The target was 50S ribosomal protein L22 from Candidatus Berkelbacteria, or possibly one domain of it: MKTINITKRYAKIAPRKIRIVGYEIKYLTIEKAQRKLFLIKKYGARILEKMLSNGINILNEKNLEKNDFVISAIRADQGPALKRHIPRSRGRTSPLKKFQSHITIELSKK

The starting design was a 69-residue minibinder: SIEDEIMALVFILAENKQDDEKINESFDKLEALGLKKDQKKLDYFIEIDGERKYLSRPFEELKEYVENQ

Predicted complex (target, then binder):
């Protein structure tokens, strides 16, 4: 079974927000996923749109037909969070956190 | 009337974002009218008189305007 993975590291979006959009396009063909993402007004849809476009380029480079593939998985893992405690006053600290995701789209042949 | 047909399909897309069947049916009809995907812009267009008319993010704004009428 042929599987192509497209990965974007350090995407500036919380994993939850990517997963919500990912659920809407799981198991669709690439073309149908692009249509649906175009209509979704969430930033995660813009990210996944670009990732799918990159996936099409990869398939073309490998001489694979995009219509043969479906989105079999979308994973969003929390990227490395730099957890720091910023000194404030009287022993209190504030954690410093940046929300980032490592996103993987898995394309599998039907 | 072809422009009217295009606009009707755009309204259907705006109102049926969660209905995969209607989304794809509408896009299939738009493709029959000449709609194509510009992968670089991540946008859709149709050529009228040799000019590309993009659906684009203004189409998204128009969709919201129509929904608020």
């Amino acid at each position: 079974m042929k599987t192509i993975n497209i990965t974007k590291r350090y995407a500036k979006i919380a994993p939850r927000k990517i997963r919500i959009v990912g659920y809407e396009i799981k198991y669709l063909t690439i073309e149908k996923a692009q249509r649906k993402l175009f209509l979704i007004k969430k930033y995660g849809a813009r990210i996944l749109e670009k990732m799918l476009s990159n996936g099409i380029n990869i398939l073309n480079e490998k001489n694979l037909e995009k219509n043969d593939f479906v989105i079999s998985a979308i994973r969003a893992d929390q990227g490395p969070a730099l957890k720091r405690h910023i000194p404030r006053s009287r022993g209190r600290t504030s954690p410093l956190k940046k929300f980032q995701s490592h996103i993987t789209i898995e394309l599998s042949k039907k | 009337s072809i422009e009217d047909e295009i606009m009707a399909l755009v309204f259907i897309l705006a109102e049926n974002k969660q209905d995969d069947e209607k989304i794809n049916e509408s896009f299939d009809k738009l493709e029959a009218l000449g709609l194509k995907k510009d992968q670089k812009k991540l946008d859709y267009f149709i050529e009228i008189d040799g000019e590309r008319k993009y659906l684009s993010r203004p189409f998204e704004e128009l969709k919201e305007y129509v929904e608020n009428q």

The site was a largely helical surface, where the target's hydrophobic Phe38 and Leu39 lay among charged residues such as Arg35, Lys36 and Glu49. The binder met it with three helices, a strand and a loop, and this starting design was our first lead. Every structure and binding effect that follows was computed, not measured.

## Mutant 1: E31Q and Y44D

Modeling suggested that, upon E31Q and Y44D, the binder lost much of its affinity. Its Glu31, in helix 2, had formed a salt bridge with the target's Arg35, while Tyr44, in strand 2, had rested against the target's Phe38. Glutamine lacks the charge and aspartate the ring, but no reliable pose emerged to show which mattered.

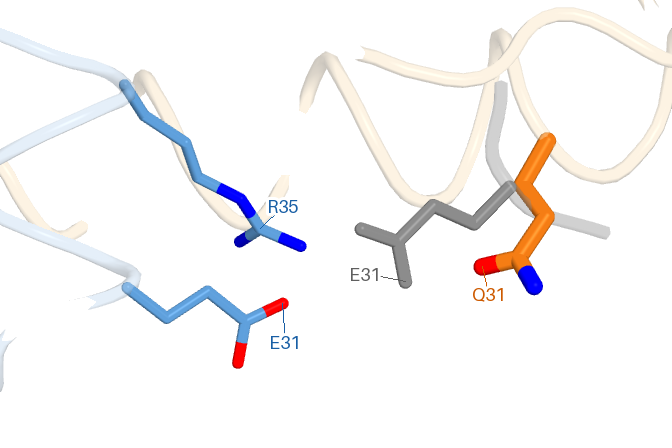
E31Q overlaid on the lead's pose near target Glu31 and Arg35, with the old side chain gray, the new one orange and target residues blue. Each close-up shows one of several predicted models, with close polar atoms joined by dashes; the text goes by what most predictions agree on, which may be fewer bonds.

## Mutant 2: I23L and Y44M

With I23L and Y44M, the modeled complex seemed far more loosely bound. Leu23, in helix 2, still touched the target's Leu39, and Met44 still reached its Phe38, although the binder's Gln39 lost a hydrogen bond to target Gln34. Hydrophobic contact alone was apparently not enough, and shape may have mattered at either position.

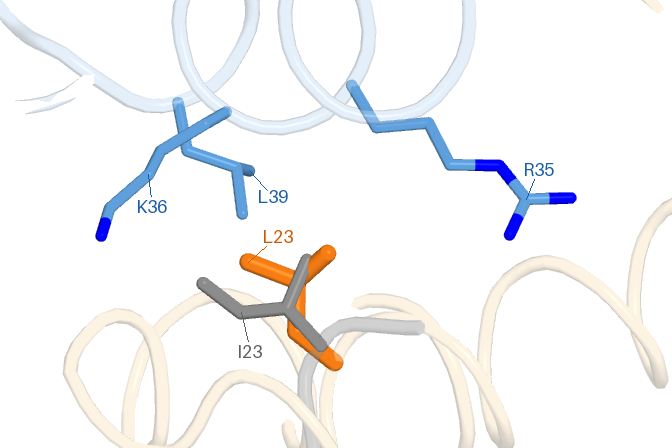
I23L beside target Arg35, Lys36 and Leu39.

## Mutant 3: Q39L and R57E

Per the model, Q39L and R57E probably left recognition of the target intact. Loop residue 39 traded its hydrogen bond to target Gln34 for packing against Ser53 and Ile56. In helix 3, Glu57 gave up arginine's contacts with target Phe38, Arg46 and Glu49. Either those were dispensable or the changes offset each other, and we kept the current lead.

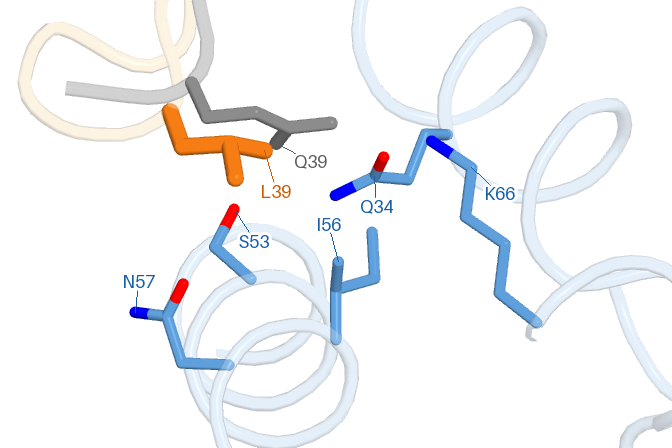
Q39L near target Gln34, Ser53 and Ile56.

## Mutant 4: I23Y and Y44S

I23Y with Y44S was likely very detrimental to binding, relative to the current lead. The pose was too uncertain to read. A bulky tyrosine might have crowded target Leu39, where isoleucine had fitted, and serine offered little to cover target Phe38.

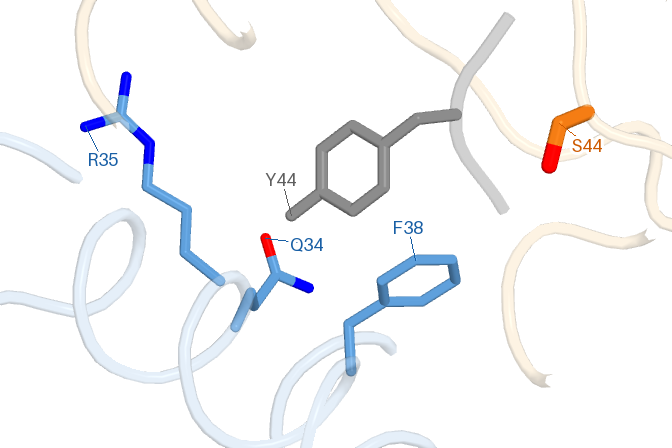
Y44S overlaid on the lead's pose, near target Gln34, Arg35 and Phe38.

## Mutant 5: L13F and F27I

The predicted affinity of the L13F and F27I mutant came out far behind the current lead's. Leu13, in helix 1, had touched target Leu39, and Phe27, in helix 2, had lain against target Arg35. A flat ring suits arginine's side chain in a way isoleucine cannot copy, though without a trustworthy pose that explanation remained tentative.

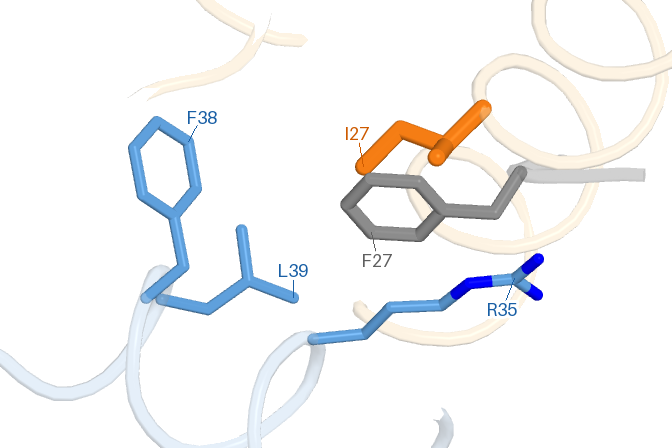
F27I beside target Arg35, Phe38 and Leu39.

## Mutant 6: Y44L and R57Q

We annotated Y44L with R57Q as affinity-reducing in the prediction. Leu44 still met target Phe38, but Gln57 held no lasting contact. The binder shifted, bringing its Ser56 onto Phe38 while its Leu55 came away, and other contacts with target Gln34 and Glu49 disappeared. Since mutant 3 had tolerated losing Arg57, Y44L was the likelier cause.

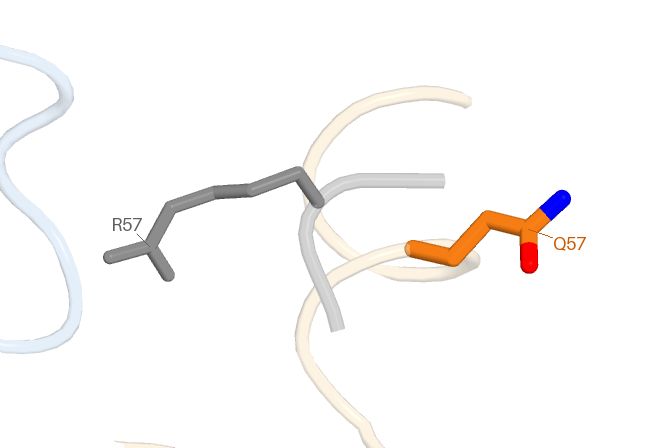
R57Q with the old binder overlaid on the new pose, and no target residue near enough to draw.

## Mutant 7: Y44D and K63R

Upon Y44D and K63R, modeling suggested, the binder lost affinity sharply. Arg63, in helix 3, gained a hydrogen bond to the backbone of target Leu39. However, Asp44 no longer engaged target Phe38, and the binder moved, taking its Arg57 off that ring too. A small, charged side chain was presumably a poor partner for this hydrophobic spot.

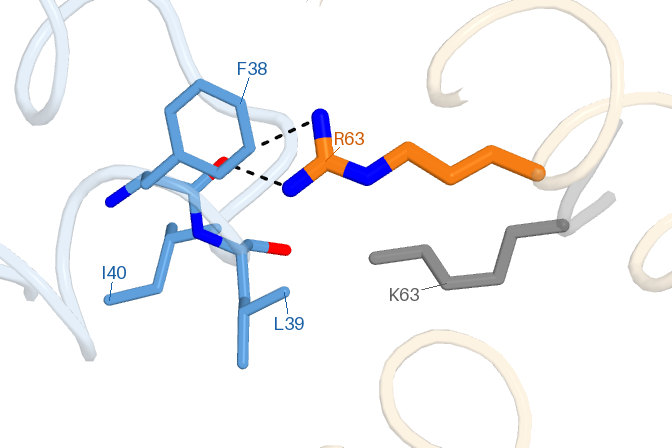
K63R near target Phe38, Leu39 and Ile40.

## Mutant 8: L55Q and F59N

With L55Q and F59N, both in helix 3, the predicted complex seemed more loosely bound. Leu55 had leaned on target Phe38, which glutamine only grazed, and the binder's Asn24 lost its backbone hydrogen bond to target Arg35. Neither residue at 59 made steady contact. Making this helix more polar may have weakened the packing around Phe38.

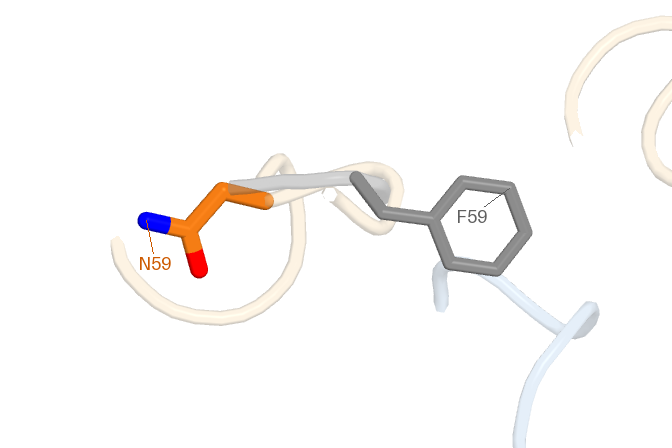
F59N with the old binder overlaid on the new pose, and no target residue within drawing range.

## Mutant 9: F27L and S56T

Per the model, F27L and S56T probably impaired recognition severely, and the binder could not be placed reliably. Ser56, in helix 3, had only brushed target Phe38, so suspicion fell mainly on the loss of Phe27's ring against target Arg35.

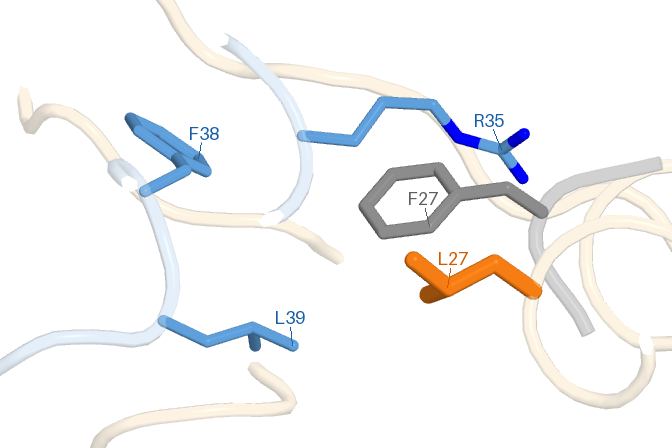
F27L beside target Arg35, Phe38 and Leu39.

## Mutant 10: E31R and L42I

E31R with L42I was likely detrimental to binding. The binder's Glu31 had paired with target Arg35 while sitting near the target's own Glu31. Arginine reversed this, pairing with the glutamate and facing Arg35 with like charge. Ile42, in strand 2, kept leucine's packing against target Glu49 and Lys50, so the reversal seemed the more plausible cost.

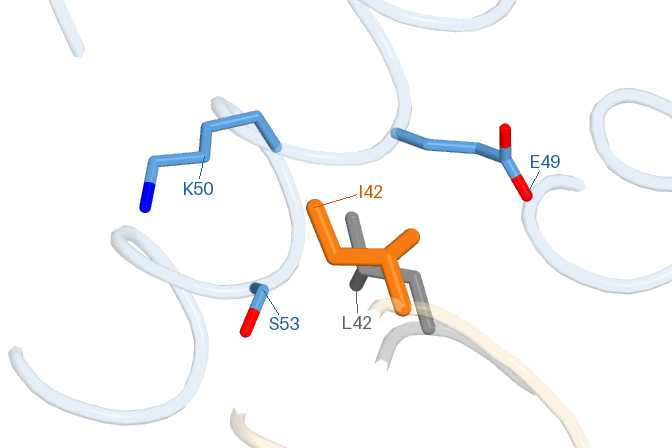
L42I near target Glu49, Lys50 and Ser53.

## Mutant 11: K17T and F27E

The computed affinity of the K17T and F27E mutant came out far behind, with no dependable pose. The loop's Lys17 had only skimmed target Lys36 and Leu39. Glutamate at 27 could in principle pair with target Arg35, but charge probably could not replace the ring's packing.

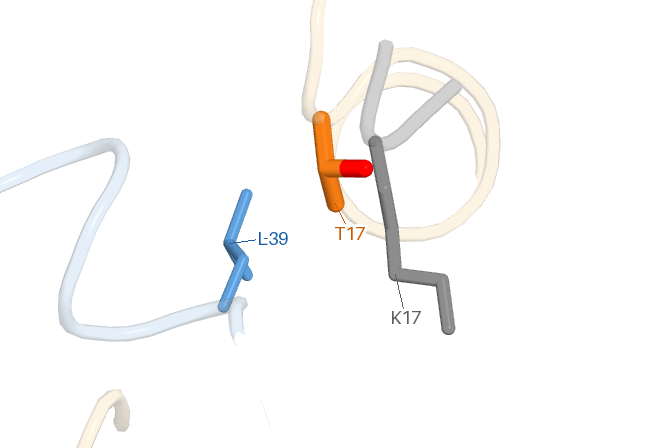
K17T overlaid on the lead's pose, near target Leu39.

## Mutant 12: Q39E and K63V

Our annotation for Q39E with K63V was affinity-neutral, as modeled. Glu39 hydrogen-bonded to target Ser53 in place of Gln34, plausibly an even trade, and position 63 made no steady contact before or after. The current lead stayed.

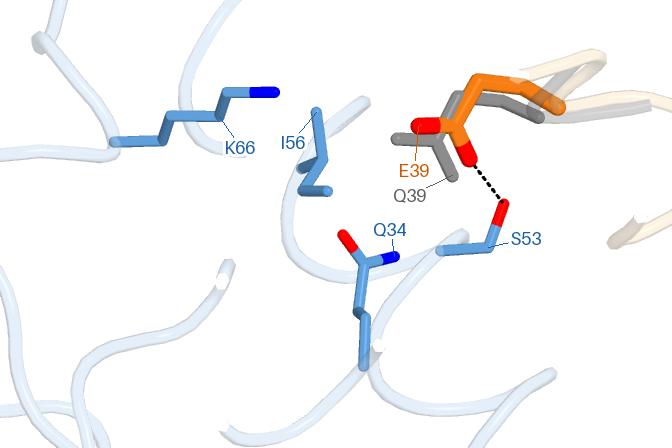
Q39E near target Gln34, Ser53 and Ile56.

## Mutant 13: Q39I and E64S

Modeling suggested that, upon Q39I and E64S, the binder retained its affinity. Ile39 gave up the hydrogen bond to target Gln34 and barely reached Ser53, while Ser64, in helix 3, lost a faint contact with target Lys41. The pose shifted and the binder's Arg57 left target Phe38 and Arg46. These contacts appeared expendable, but the current lead was unchanged.

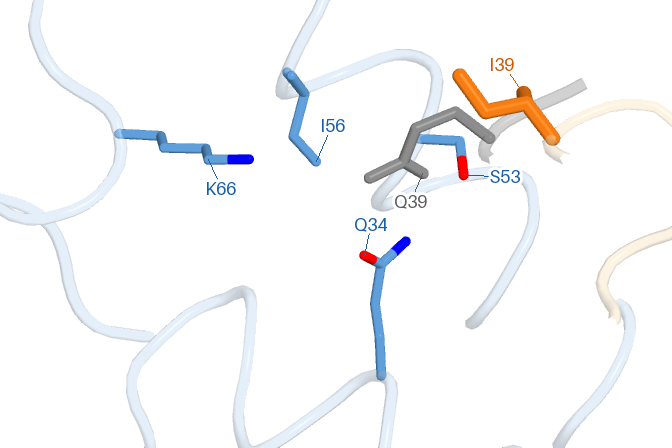
Q39I near target Gln34, Ser53 and Ile56.

## Mutant 14: E47I and K63E

With E47I and K63E, the modeled complex seemed more tightly bound, and this mutant became the current lead. Neither position 47, in strand 2, nor position 63 touched the target steadily before or after, so contacts did not explain the gain. An acid at 63 may have suited the target's largely basic surface.

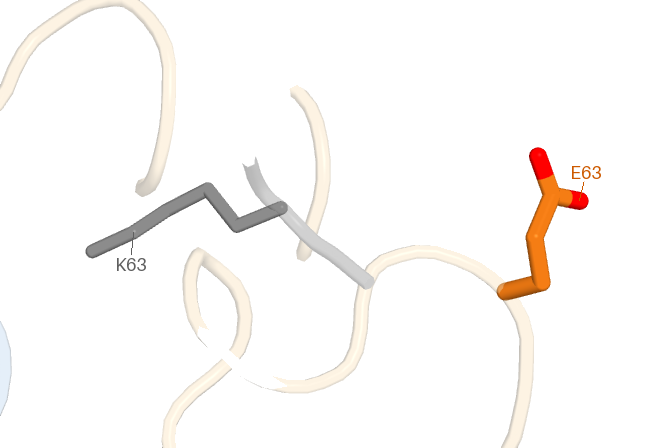
K63E with the old binder overlaid on the new pose, and no target residue close enough to show.

## Mutant 15: F27W and F59R

Per the model, F27W and F59R probably impaired recognition greatly. Trp27 spread across target Arg35, Phe38 and Leu39, but neighboring Asp20 and Asn24 lost contacts with target Lys36 and Lys32, as if the larger ring had pried helix 2 away. Arg59 also lacked the packing against target Leu39 that Phe59 made in the current lead.

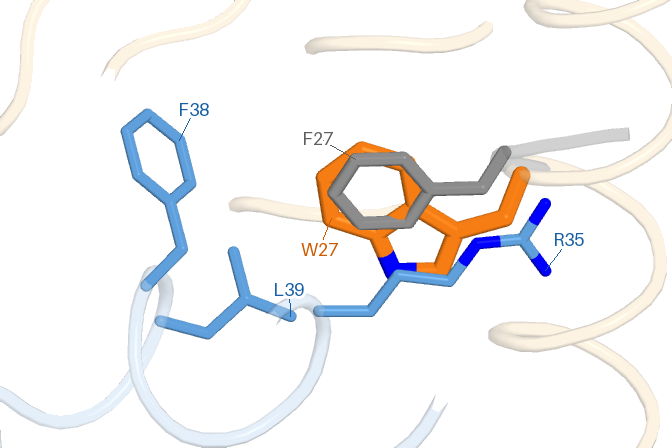
F27W against target Arg35, Phe38 and Leu39.

## Mutant 16: F27E and E31D

F27E with E31D was likely highly detrimental to binding, and the pose was unresolved. Both changes disturbed partners of target Arg35, removing the ring and shortening the acid that had formed a salt bridge, which might explain the loss.

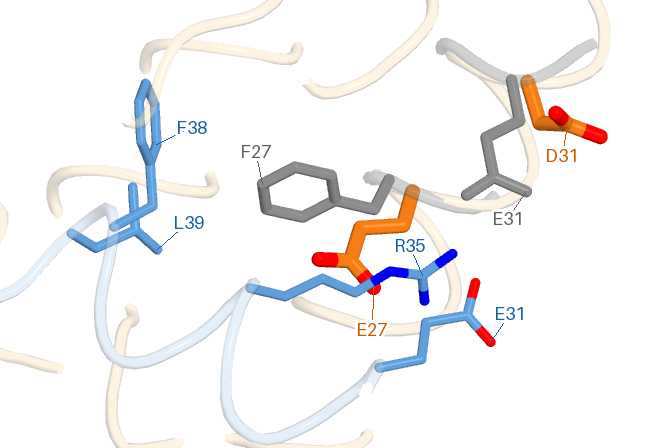
F27E and E31D overlaid on the lead's pose, near target Glu31, Arg35, Phe38 and Leu39.

## Mutant 17: Q39E and L42S

The predicted affinity of the Q39E and L42S mutant came out ahead, making it the current lead. Like glutamine in the preceding lead, Glu39 hydrogen-bonded to target Gln34 and Ser53, though its charge now lay near Glu49. Ser42 replaced packing against target Glu49 and Lys50 with a hydrogen bond to Glu49, a natural fit for a hydroxyl. The binder's Lys37 and Ser56 settled against target Gln34 and Phe38, respectively, while its Arg57 withdrew. Mutant 12 hinted that L42S mattered more, but neither change was tested alone.

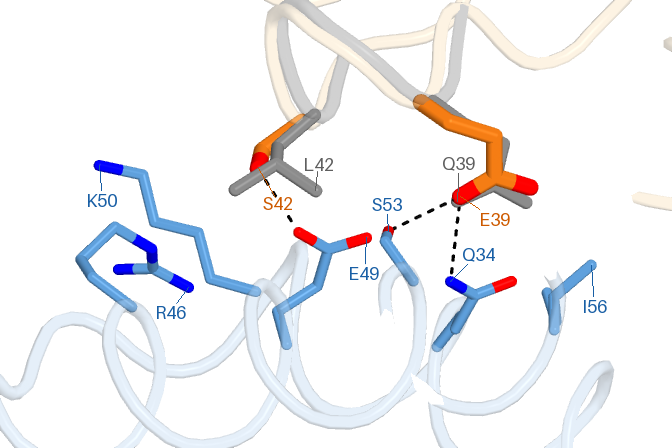
Q39E and L42S near target Gln34, Glu49, Lys50 and Ser53.

## What the target asked for

The best design overall carried Q39E, L42S, E47I and K63E: SIEDEIMALVFILAENKQDDEKINESFDKLEALGLKKDEKKSDYFIIIDGERKYLSRPFEELEEYVENQ

It was predicted to bind far better than the starting design, with a confidently modeled interface in which its Glu63 now formed a salt bridge with target Lys41.

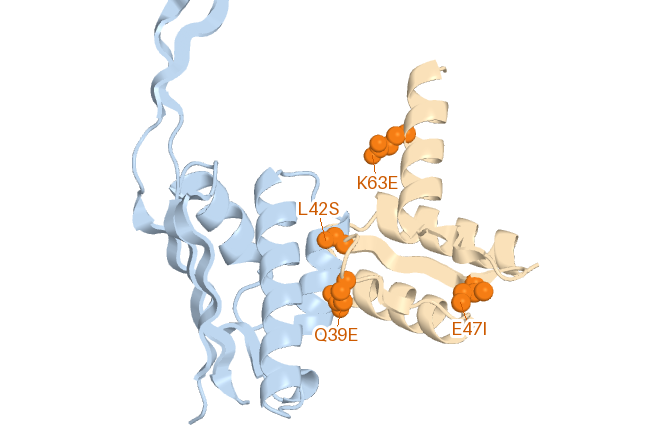
The final complex, with the target pale blue, the binder pale orange and side chains that differ from the start as orange spheres.

Because changes came in pairs, the lessons remained inferences. The predictions favored surrounding target Arg35 with the binder's Phe27, hydrogen-bonding Asn24, and acidic Asp28 and Glu31. They favored covering target Phe38 and Leu39 with Tyr44 and the hydrophobic Leu13, Ile23, Leu55 and Phe59, with Tyr44 also hydrogen-bonding to Arg35's backbone. At the edges, they favored acids at binder positions 20 and 63, facing target Lys36 and Lys41, and a small hydroxyl at 42, facing Glu49. Position 39 accepted varied side chains, and Arg57 seemed optional.

Above all, the predictions argued against replacing Phe27 or Tyr44, since every mutant that did so fell behind. They also discouraged a positive charge at 31 and polar residues at 55 and 59.